Q: What chemical problem does this site on a copper(I)-binding protein from Alphaproteobacteria pose?

A: A proline-rich loop and strands bearing hydrophobic side chains lie among acidic and basic groups. A binder has to cover the nonpolar parts without stranding charges away from water.

Q: The target sequence is: MKKILLSAVLGLLALPATAHDFTRGAIYLDHPMIEEAPPNAPVLGGYLSIQNMGETDDRLVAIESTAAEKVEMHNSTVTDGIARMQPMTEGLSIPAGETVWLDDGMHAMFIKPSRRYVVGDEVPATLVFEKAGRIDVTFKVEERTSGAGSSHVGHGG

The starting design, a 93-residue minibinder, is: MDEIVKELAQEFYKYLQFLKEDGYYKEILNLMKYLYSWIVEEDLDKEEVKEALKEVFEEAGEELPEEYELAVSFLDNPEDNSEIEEYIEKYEQ

Computed backbone of the complex, before any changes:
């Protein structure tokens, strides 16, 4: 019997933003999370939304965490069944008044995790913005909603 | 085929390409072990996983590459890292 019967379920979108949000200046960060993986995962996927409520553009230039050798932002694209990830070496633009979603198309990659992280673990990280500066956040490790790599961010779909 | 198996194969391919492109060749051994960990923890059908891997590589427009054969061989003998280590050494130069 399958342990989890949930199809591509959007059940955690009701999670209160106040438990998992972070604010500094005009930057609002919502639901930083990492999908749990079995042992030996060479990379963990990190996801969140970033809202710039200010009047000037900003840019996320780095993510820092001791939970991995390196954290990189990547675009993930699928072309005719080929999944490819491209590093965002210039950082991620967060235009004034907009919300940017790190989800299936763009996400944080925690490369060479320091250990296996399980549901309920809290992974401290610092997001470095060009204008807003450094914002300390905690990524919560959450259960996968289906198979090995499906998105569980319920922003579309 | 179980949806979990298809998703695992797609994730394996995605991470394999990332590790190769960014030069994390030593982590490919961990990726192979990760694949096996999923099979063990979720009691997956090993032969179904091999077929799903084949499908993903073929959909990518590639002939079945060396890495597919390495994965198949590893799944049949997961205690022997030697073929993967030899592969890693070839590309770390």
């Amino acid at each position: 019997m399958k342990k989890i019967l949930l199809s591509a379920v959007l059940g955690l979108l009701a999670l209160p933003a106040t438990a998992h949000d972070f604010t500094r200046g005009a930057i609002y960060l919502d639901h930083p999370m990492i999908e749990e993986a079995p042992p030996n995962a060479p990379v963990l996927g990190g996801y969140l939304s970033i809202q710039n409520m200010g009047e000037t553009d900003d840019r996320l230039v780095a993510i820092e965490s001791t939970a991995a050798e390196k954290v990189e932002m990547h675009n993930s694209t699928v072309t005719d069944g080929i999944a490819r990830m491209q590093p965002m070496t210039e950082g991620l633009s967060i235009p004034a008044g907009e919300t940017v979603w790190l989800d299936d198309g763009m996400h944080a990659m925690f490369i060479k995790p320091s250990r296996r992280y399980v549901v309920g673990d809290e992974v401290p990280a610092t997001l470095v913005f060009e204008k807003a500066g450094r914002i300390d956040v905690t990524f919560k490790v959450e259960e996968r909603t289906s198979g090995a790599g499906s998105s569980h961010v319920g922003h579309g779909g | 085929m179980d949806e979990i198996v298809k998703e695992l194969a797609q994730e394996f391919y995605k991470y394999l390409q990332f590790l190769k492109e960014d030069g994390y060749y030593k982590e490919i051994l961990n990726l192979m072990k990760y694949l096996y960990s999923w099979i063990v923890e979720e009691d997956l059908d090993k032969e179904e996983v091999k077929e799903a891997l084949k499908e993903v590589f073929e959909e990518a427009g590639e002939e079945l590459p060396e890495e597919y054969e390495l994965a198949v061989s590893f799944l049949d003998n997961p205690e022997d890292n030697s073929e993967i280590e030899e592969y890693i050494e070839k590309y770390e130069q």

What kind of evidence is there?

A: Every structure, and every gain, loss or tie in binding, is computed rather than measured. Each mutant is built on the current lead, initially the starting design, and compared with it.

Q: Asp22, in the binder's first helix, sits near the like charge of target Glu72. True or false: D22N strengthens predicted binding.

A: False; predicted binding gets weaker. The mutant has no reliable pose, so its contacts are unknown. Removing a repulsion sounds helpful, and the starting contacts do not explain the loss.

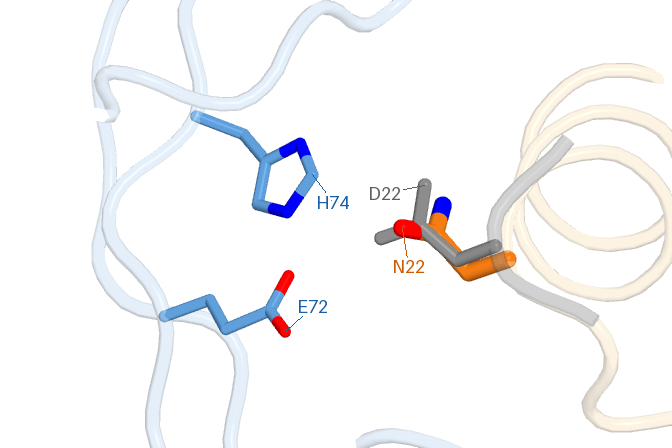
D22N near target Glu72 and His74, with the old side chain gray, the new one orange and target residues blue. Throughout, dashed lines are the polar contacts of just the one model drawn; the text counts only contacts that most of the models share.

Q: Glu27, in the binder's second helix, rests against target Lys112. Tell me what E27R does to predicted affinity.

A: It lowers it sharply, and no dependable pose emerges. Arginine presumably brings its positive charge too close to that lysine.

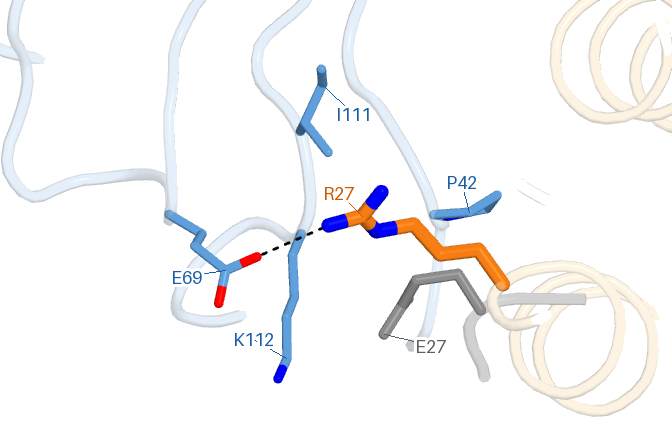
E27R with target Pro42, Glu69, Ile111 and Lys112.

Q: Binder Glu7, in the first helix, lies against target Gly147. What happens to modelled binding with E7K?

A: It probably stays level, and the lead is unchanged. Lysine only grazes target Ser146, Ala148 and Ser150. These small, uncharged residues seem to care little about the sign of a nearby charge.

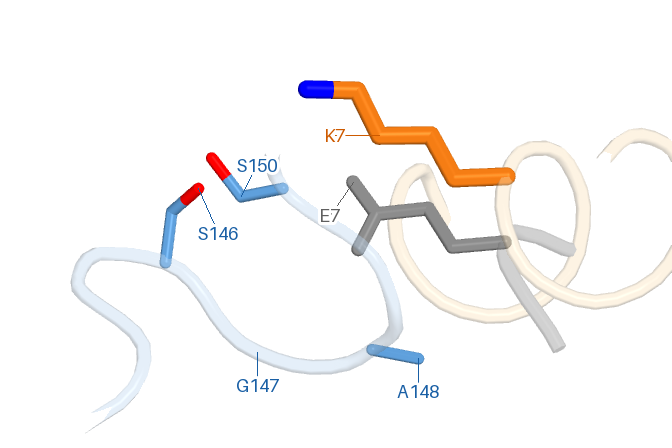
E7K with target Ser146, Gly147, Ala148 and Ser150.

Q: Lys14, also in the binder's first helix, contacts target Met85. Would the K14M mutant be expected to bind less well than the current lead?

A: No, it is predicted to bind better, and it becomes the current lead. Met14 nestles against target Ala83 as well as Met85. Elsewhere, binder Gln10 gains a hydrogen bond to the backbone of target Gly81, and binder Glu59 meets target Ile82. Methionine offers similar reach without a charge, which likely suits this nonpolar patch.

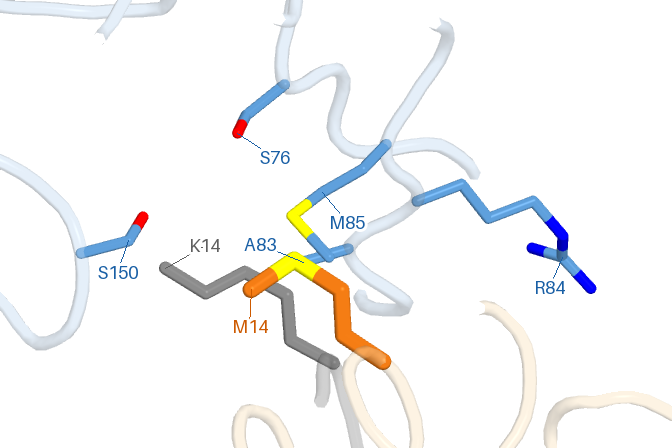
K14M with target Ala83, Arg84 and Met85.

Q: In this lead, binder Glu7 just brushes target Gly147 and Ala148. Suppose E7L is introduced. What happens in the prediction?

A: Binding would probably weaken, and the mutant's placement is uncertain. Since glutamate and lysine both serve, this position may prefer a polar side chain that can stay in water.

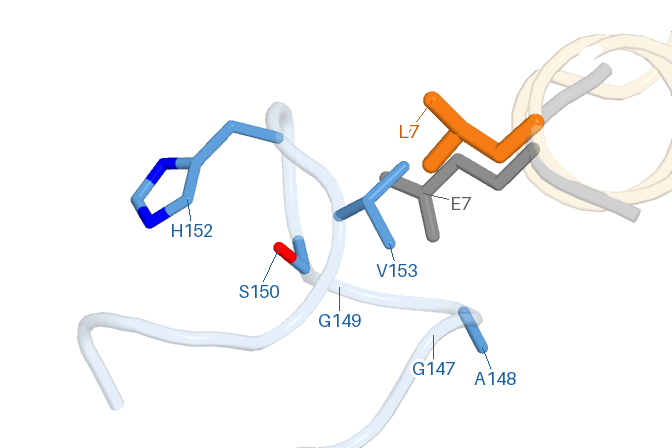
E7L with the target stretch from Gly147 to Ser150, plus His152 and Val153.

Q: Tyr24, in the loop after the binder's first helix, leans on target Ile111 and Lys112. True or false: Y24K strengthens predicted binding.

A: False; predicted binding gets much weaker, with no trustworthy pose. A likely reason is that the ring covering Ile111 is gone, while a positive charge arrives near Lys112.

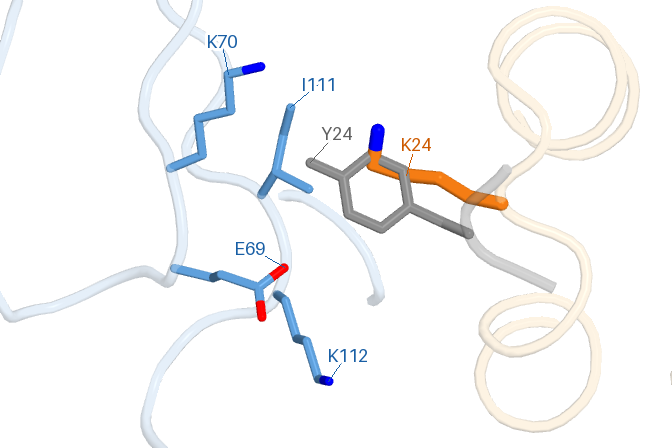
Y24K with target Glu69, Lys70, Ile111 and Lys112.

Q: Leu64, in a binder loop, makes no lasting contact with the target. Tell me what L64F does to computed affinity.

A: It raises it, so Phe64 joins Met14 in the current lead. Phenylalanine has no stable target contact either, leaving the gain unexplained by the interface. The larger ring might steady the binder's own fold, but that is conjecture.

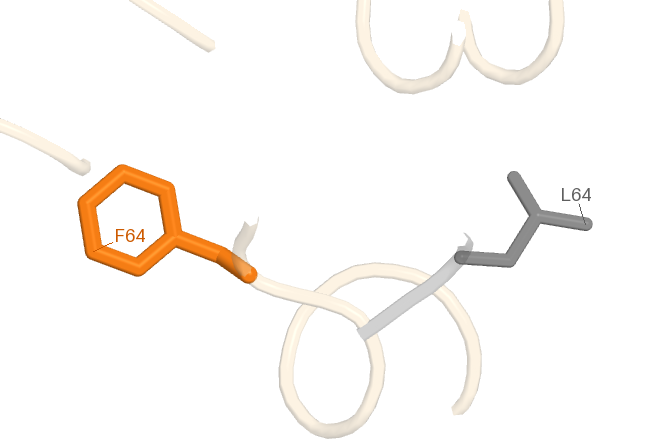
L64F, with the old binder laid onto the new pose and no target residue close enough to draw.

Q: Leu31, in the binder's second helix, sits on target Pro42. What happens to modelled binding when the binder carries L31I?

A: It probably deteriorates. Ile31 still touches Pro42, but binder Glu41 loses its salt bridge to target Arg116. Isoleucine branches closer to the backbone, which may shift how the helix lies and disturb a pairing farther along it.

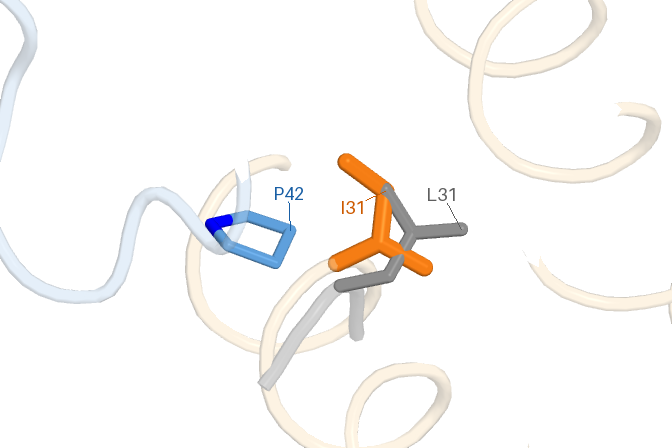
L31I with target Pro42.

Q: The binder's loop residue Tyr24 now rests on target Ile111. Would the Y24F mutant be expected to bind less well than the current lead?

A: Yes, less well by prediction. Phe24 keeps the Ile111 contact, so the contacts do not show why. The hydroxyl may suit the charged surroundings. Taken with Y24K, this suggests that the position wants both a ring and a polar tip.

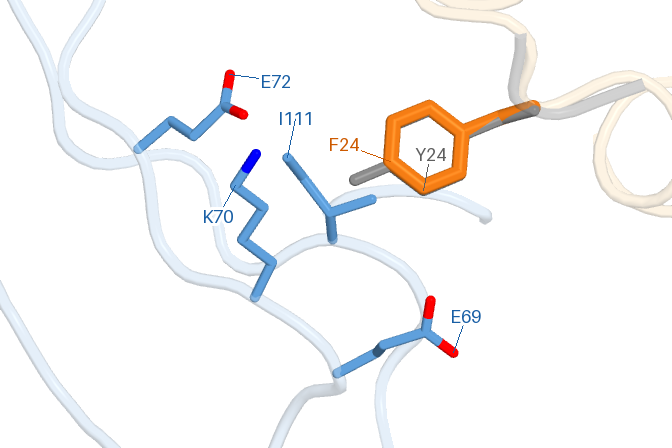
Y24F with target Glu69, Lys70, Glu72 and Ile111.

Q: Tyr34, in the binder's second helix, spreads across target Pro38, Asn40, Ala41 and Pro42. Suppose Y34L is introduced. What is predicted?

A: Binding would probably weaken a great deal, and no convincing pose remains. Aromatic rings stack well against prolines, and the smaller leucine presumably cannot span this loop.

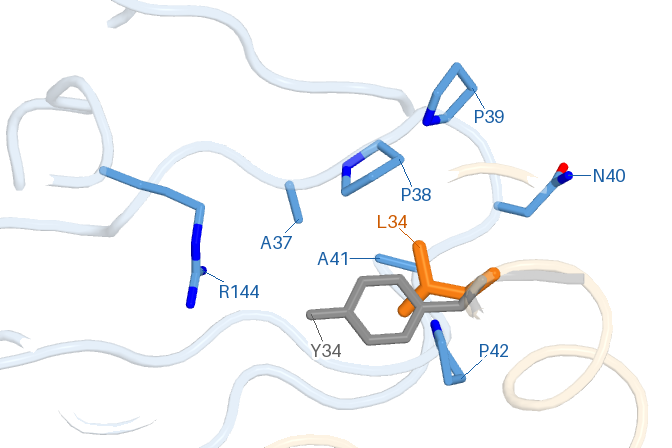
Y34L with the target loop from Ala37 to Pro42, plus Arg144.

Q: Ile4, early in the binder's first helix, touches target His152. True or false: I4E strengthens predicted binding.

A: False; predicted binding gets weaker. Glu4 finds no persistent partner on the target. Isoleucine probably gives the histidine ring a nonpolar surface to rest on, whereas glutamate favors water.

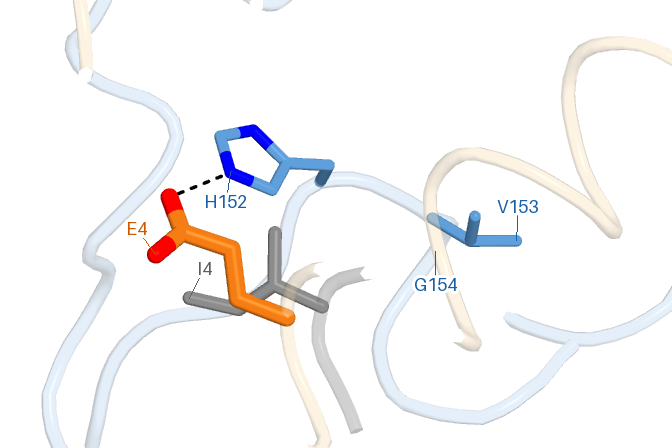
I4E with target His152, Val153 and Gly154.

Q: Val56, in the binder's third helix, meets target Ile82. Tell me what V56F does to predicted affinity.

A: It leaves it about the same, so valine stays. Phe56 merely skims target Gly81, while binder Gln10 picks up contact with target Ala83. The extra bulk seems to trade contacts without improving the fit.

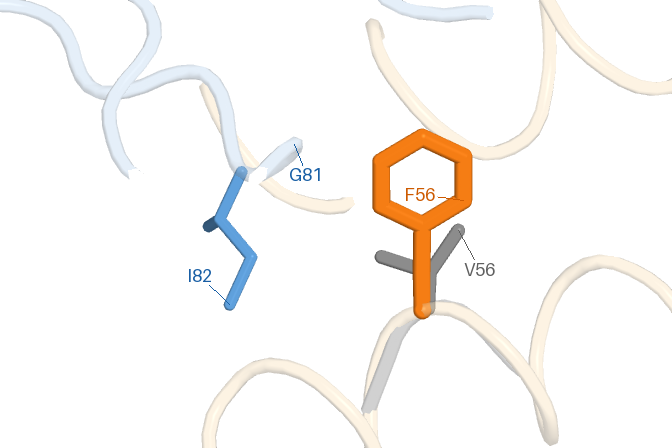
V56F with target Gly81 and Ile82.

Q: Ser37, in the binder's second helix, lies against target Pro39 and hydrogen-bonds to its backbone and to target Asn40. What happens to modelled binding with S37A?

A: It probably stays level, and serine is retained. Ala37 only brushes target Pro38 and Pro39, and binder Val56 loses touch with target Ile82. Serine's hydrogen bonds may be worth little more than those it could make with water, or alanine's preference for helices may compensate.

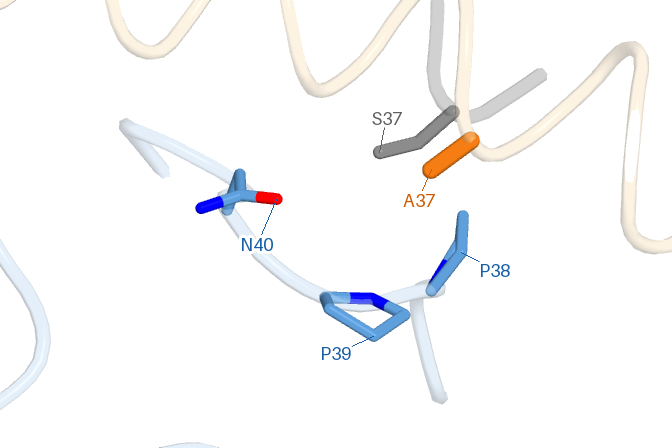
S37A with target Pro38, Pro39 and Asn40.

Q: Glu59, in the binder's third helix, lies against target Ile82. Would the E59K mutant be expected to bind less well than the current lead?

A: No, it is predicted to bind better, and Lys59 is carried forward with Met14 and Phe64. The contact is still with Ile82. Lysine's longer hydrocarbon stem may cover it better, and a positive charge may suit nearby target Asp80, although no salt bridge appears.

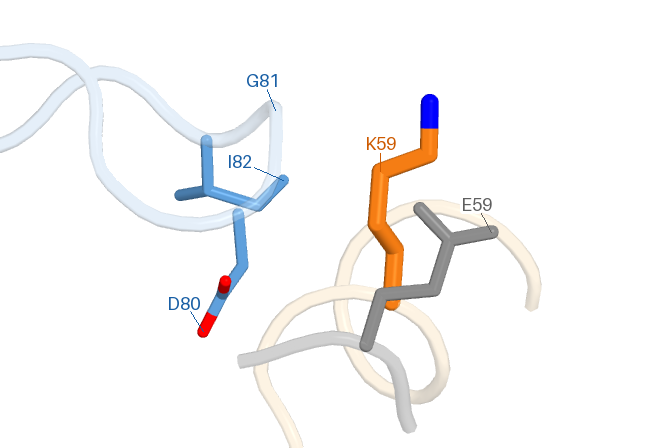
E59K with target Asp80, Gly81 and Ile82.

Q: Glu41, in the binder's second helix, touches target Pro38 and forms a salt bridge with target Arg116. Suppose E41D is introduced. What is predicted?

A: Binding would probably weaken. Asp41 hardly meets target Pro38 and Pro39, and the bridge is gone, though binder Gln10 gains a hydrogen bond to the backbone of target Gly81. Aspartate keeps the charge but, one carbon shorter, apparently cannot reach the arginine.

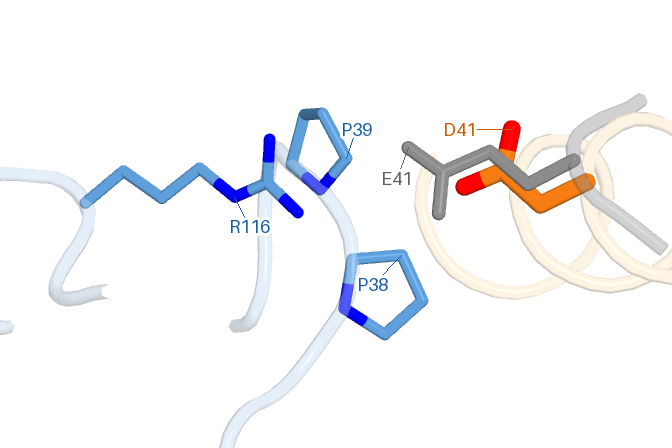
E41D with target Pro38, Pro39 and Arg116.

Q: Binder Glu27, in the second helix, still rests against target Lys112. True or false: E27D strengthens predicted binding.

A: False; predicted binding gets weaker, even though Asp27 keeps the contact and adds a salt bridge to Lys112. Aspartate's poorer fit to helices may outweigh an exposed ion pair. With E27R in mind, both charge and side-chain length seem to matter here.

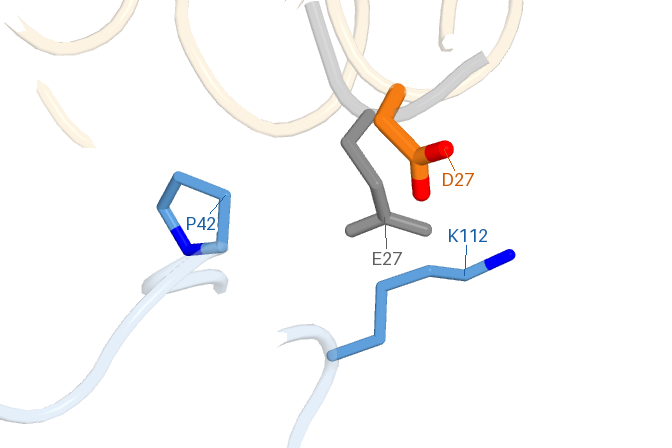
E27D with target Pro42 and Lys112.

Q: Lys33, in the binder's second helix, lies alongside target Asn40. Tell me what K33I does to computed affinity.

A: It lowers it. Ile33 still touches Asn40, but binder Tyr34 no longer does. A stiff, branched, nonpolar side chain may suit this polar spot poorly and nudge Asn40 away from the tyrosine.

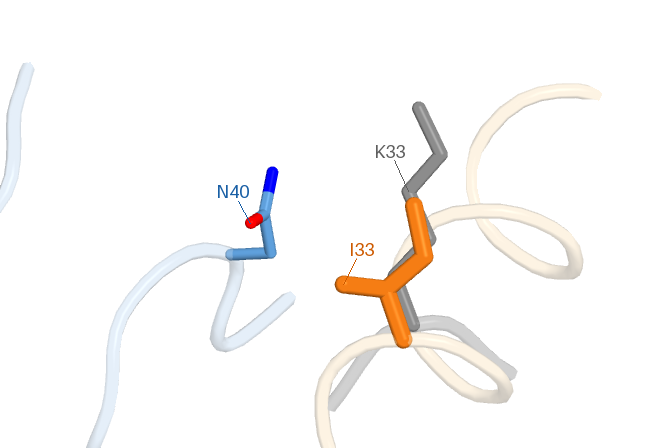
K33I with target Asn40.

Q: Binder Ser37, in the second helix, now touches target Pro38 and hydrogen-bonds to target Asn40 and the Pro39 backbone. What happens to modelled binding with S37N?

A: It probably improves, and this mutant becomes the current lead. Asn37 keeps both hydrogen bonds and settles against Pro39, while binder Asn30 newly contacts and hydrogen-bonds to Asn40. Since alanine does about as well as serine, the gain may come from the longer amide's fit and the added Asn30 interaction, more than from simply having a polar group here.

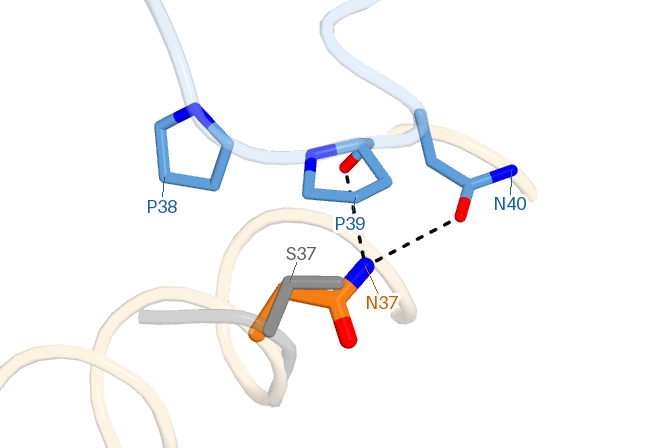
S37N with target Pro38, Pro39 and Asn40.

Q: Which design is best overall?

A: That mutant, combining K14M, L64F, E59K and S37N. It is predicted to bind far better than the starting design, and its interface is modelled with confidence.

Its sequence is: MDEIVKELAQEFYMYLQFLKEDGYYKEILNLMKYLYNWIVEEDLDKEEVKEALKEVFEKAGEEFPEEYELAVSFLDNPEDNSEIEEYIEKYEQ

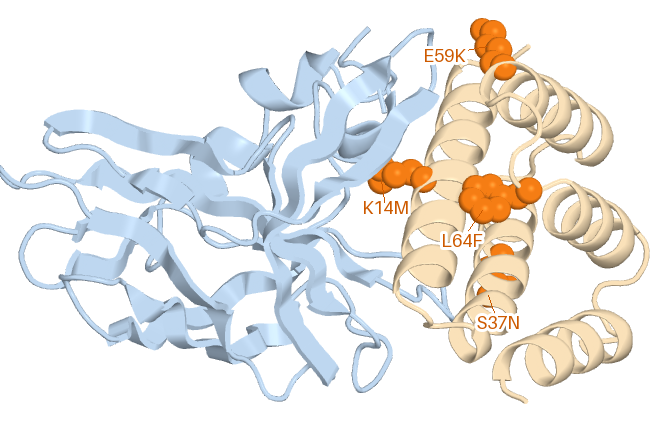
The final complex, with the target pale blue, the binder pale orange and side chains that differ from the start as orange spheres.

Q: What does this target want from a binder?

A: The predictions favor nonpolar cover for its strands. Binder Met14 lies over target Ala83, Arg84 and Met85, and binder Tyr24 over target Ile111 and Lys112. Binder Phe18 contacts target Val43, His74, Met85, Met109 and Ile111, and looks central, though no substitution tests it.

On the target's proline-rich loop, they favor a broad ring at binder position 34, leucine at 31 and an amide at 37. Binder Asn30, Lys33 and Asn37 give target Asn40 polar company.

Around the rim, they favor full-length glutamates at binder positions 27 and 41, facing target Lys112 and Arg116, and lysine at 59 beside target Ile82. Binder Glu11 and Glu63 also pair with target Arg144 and Arg84, but are untested. Elsewhere in the binder, the predictions prefer isoleucine at 4, a polar residue of either charge at 7 and, for unclear reasons, Asp22 and Phe64.

They disfavor positive charge near target Lys112, shortening the binder's glutamates at 27 and 41, trimming its tyrosines at 24 and 34, and isoleucine at 31 or 33. Even a conservative substitution that keeps its contact, or adds a salt bridge, can lower predicted affinity.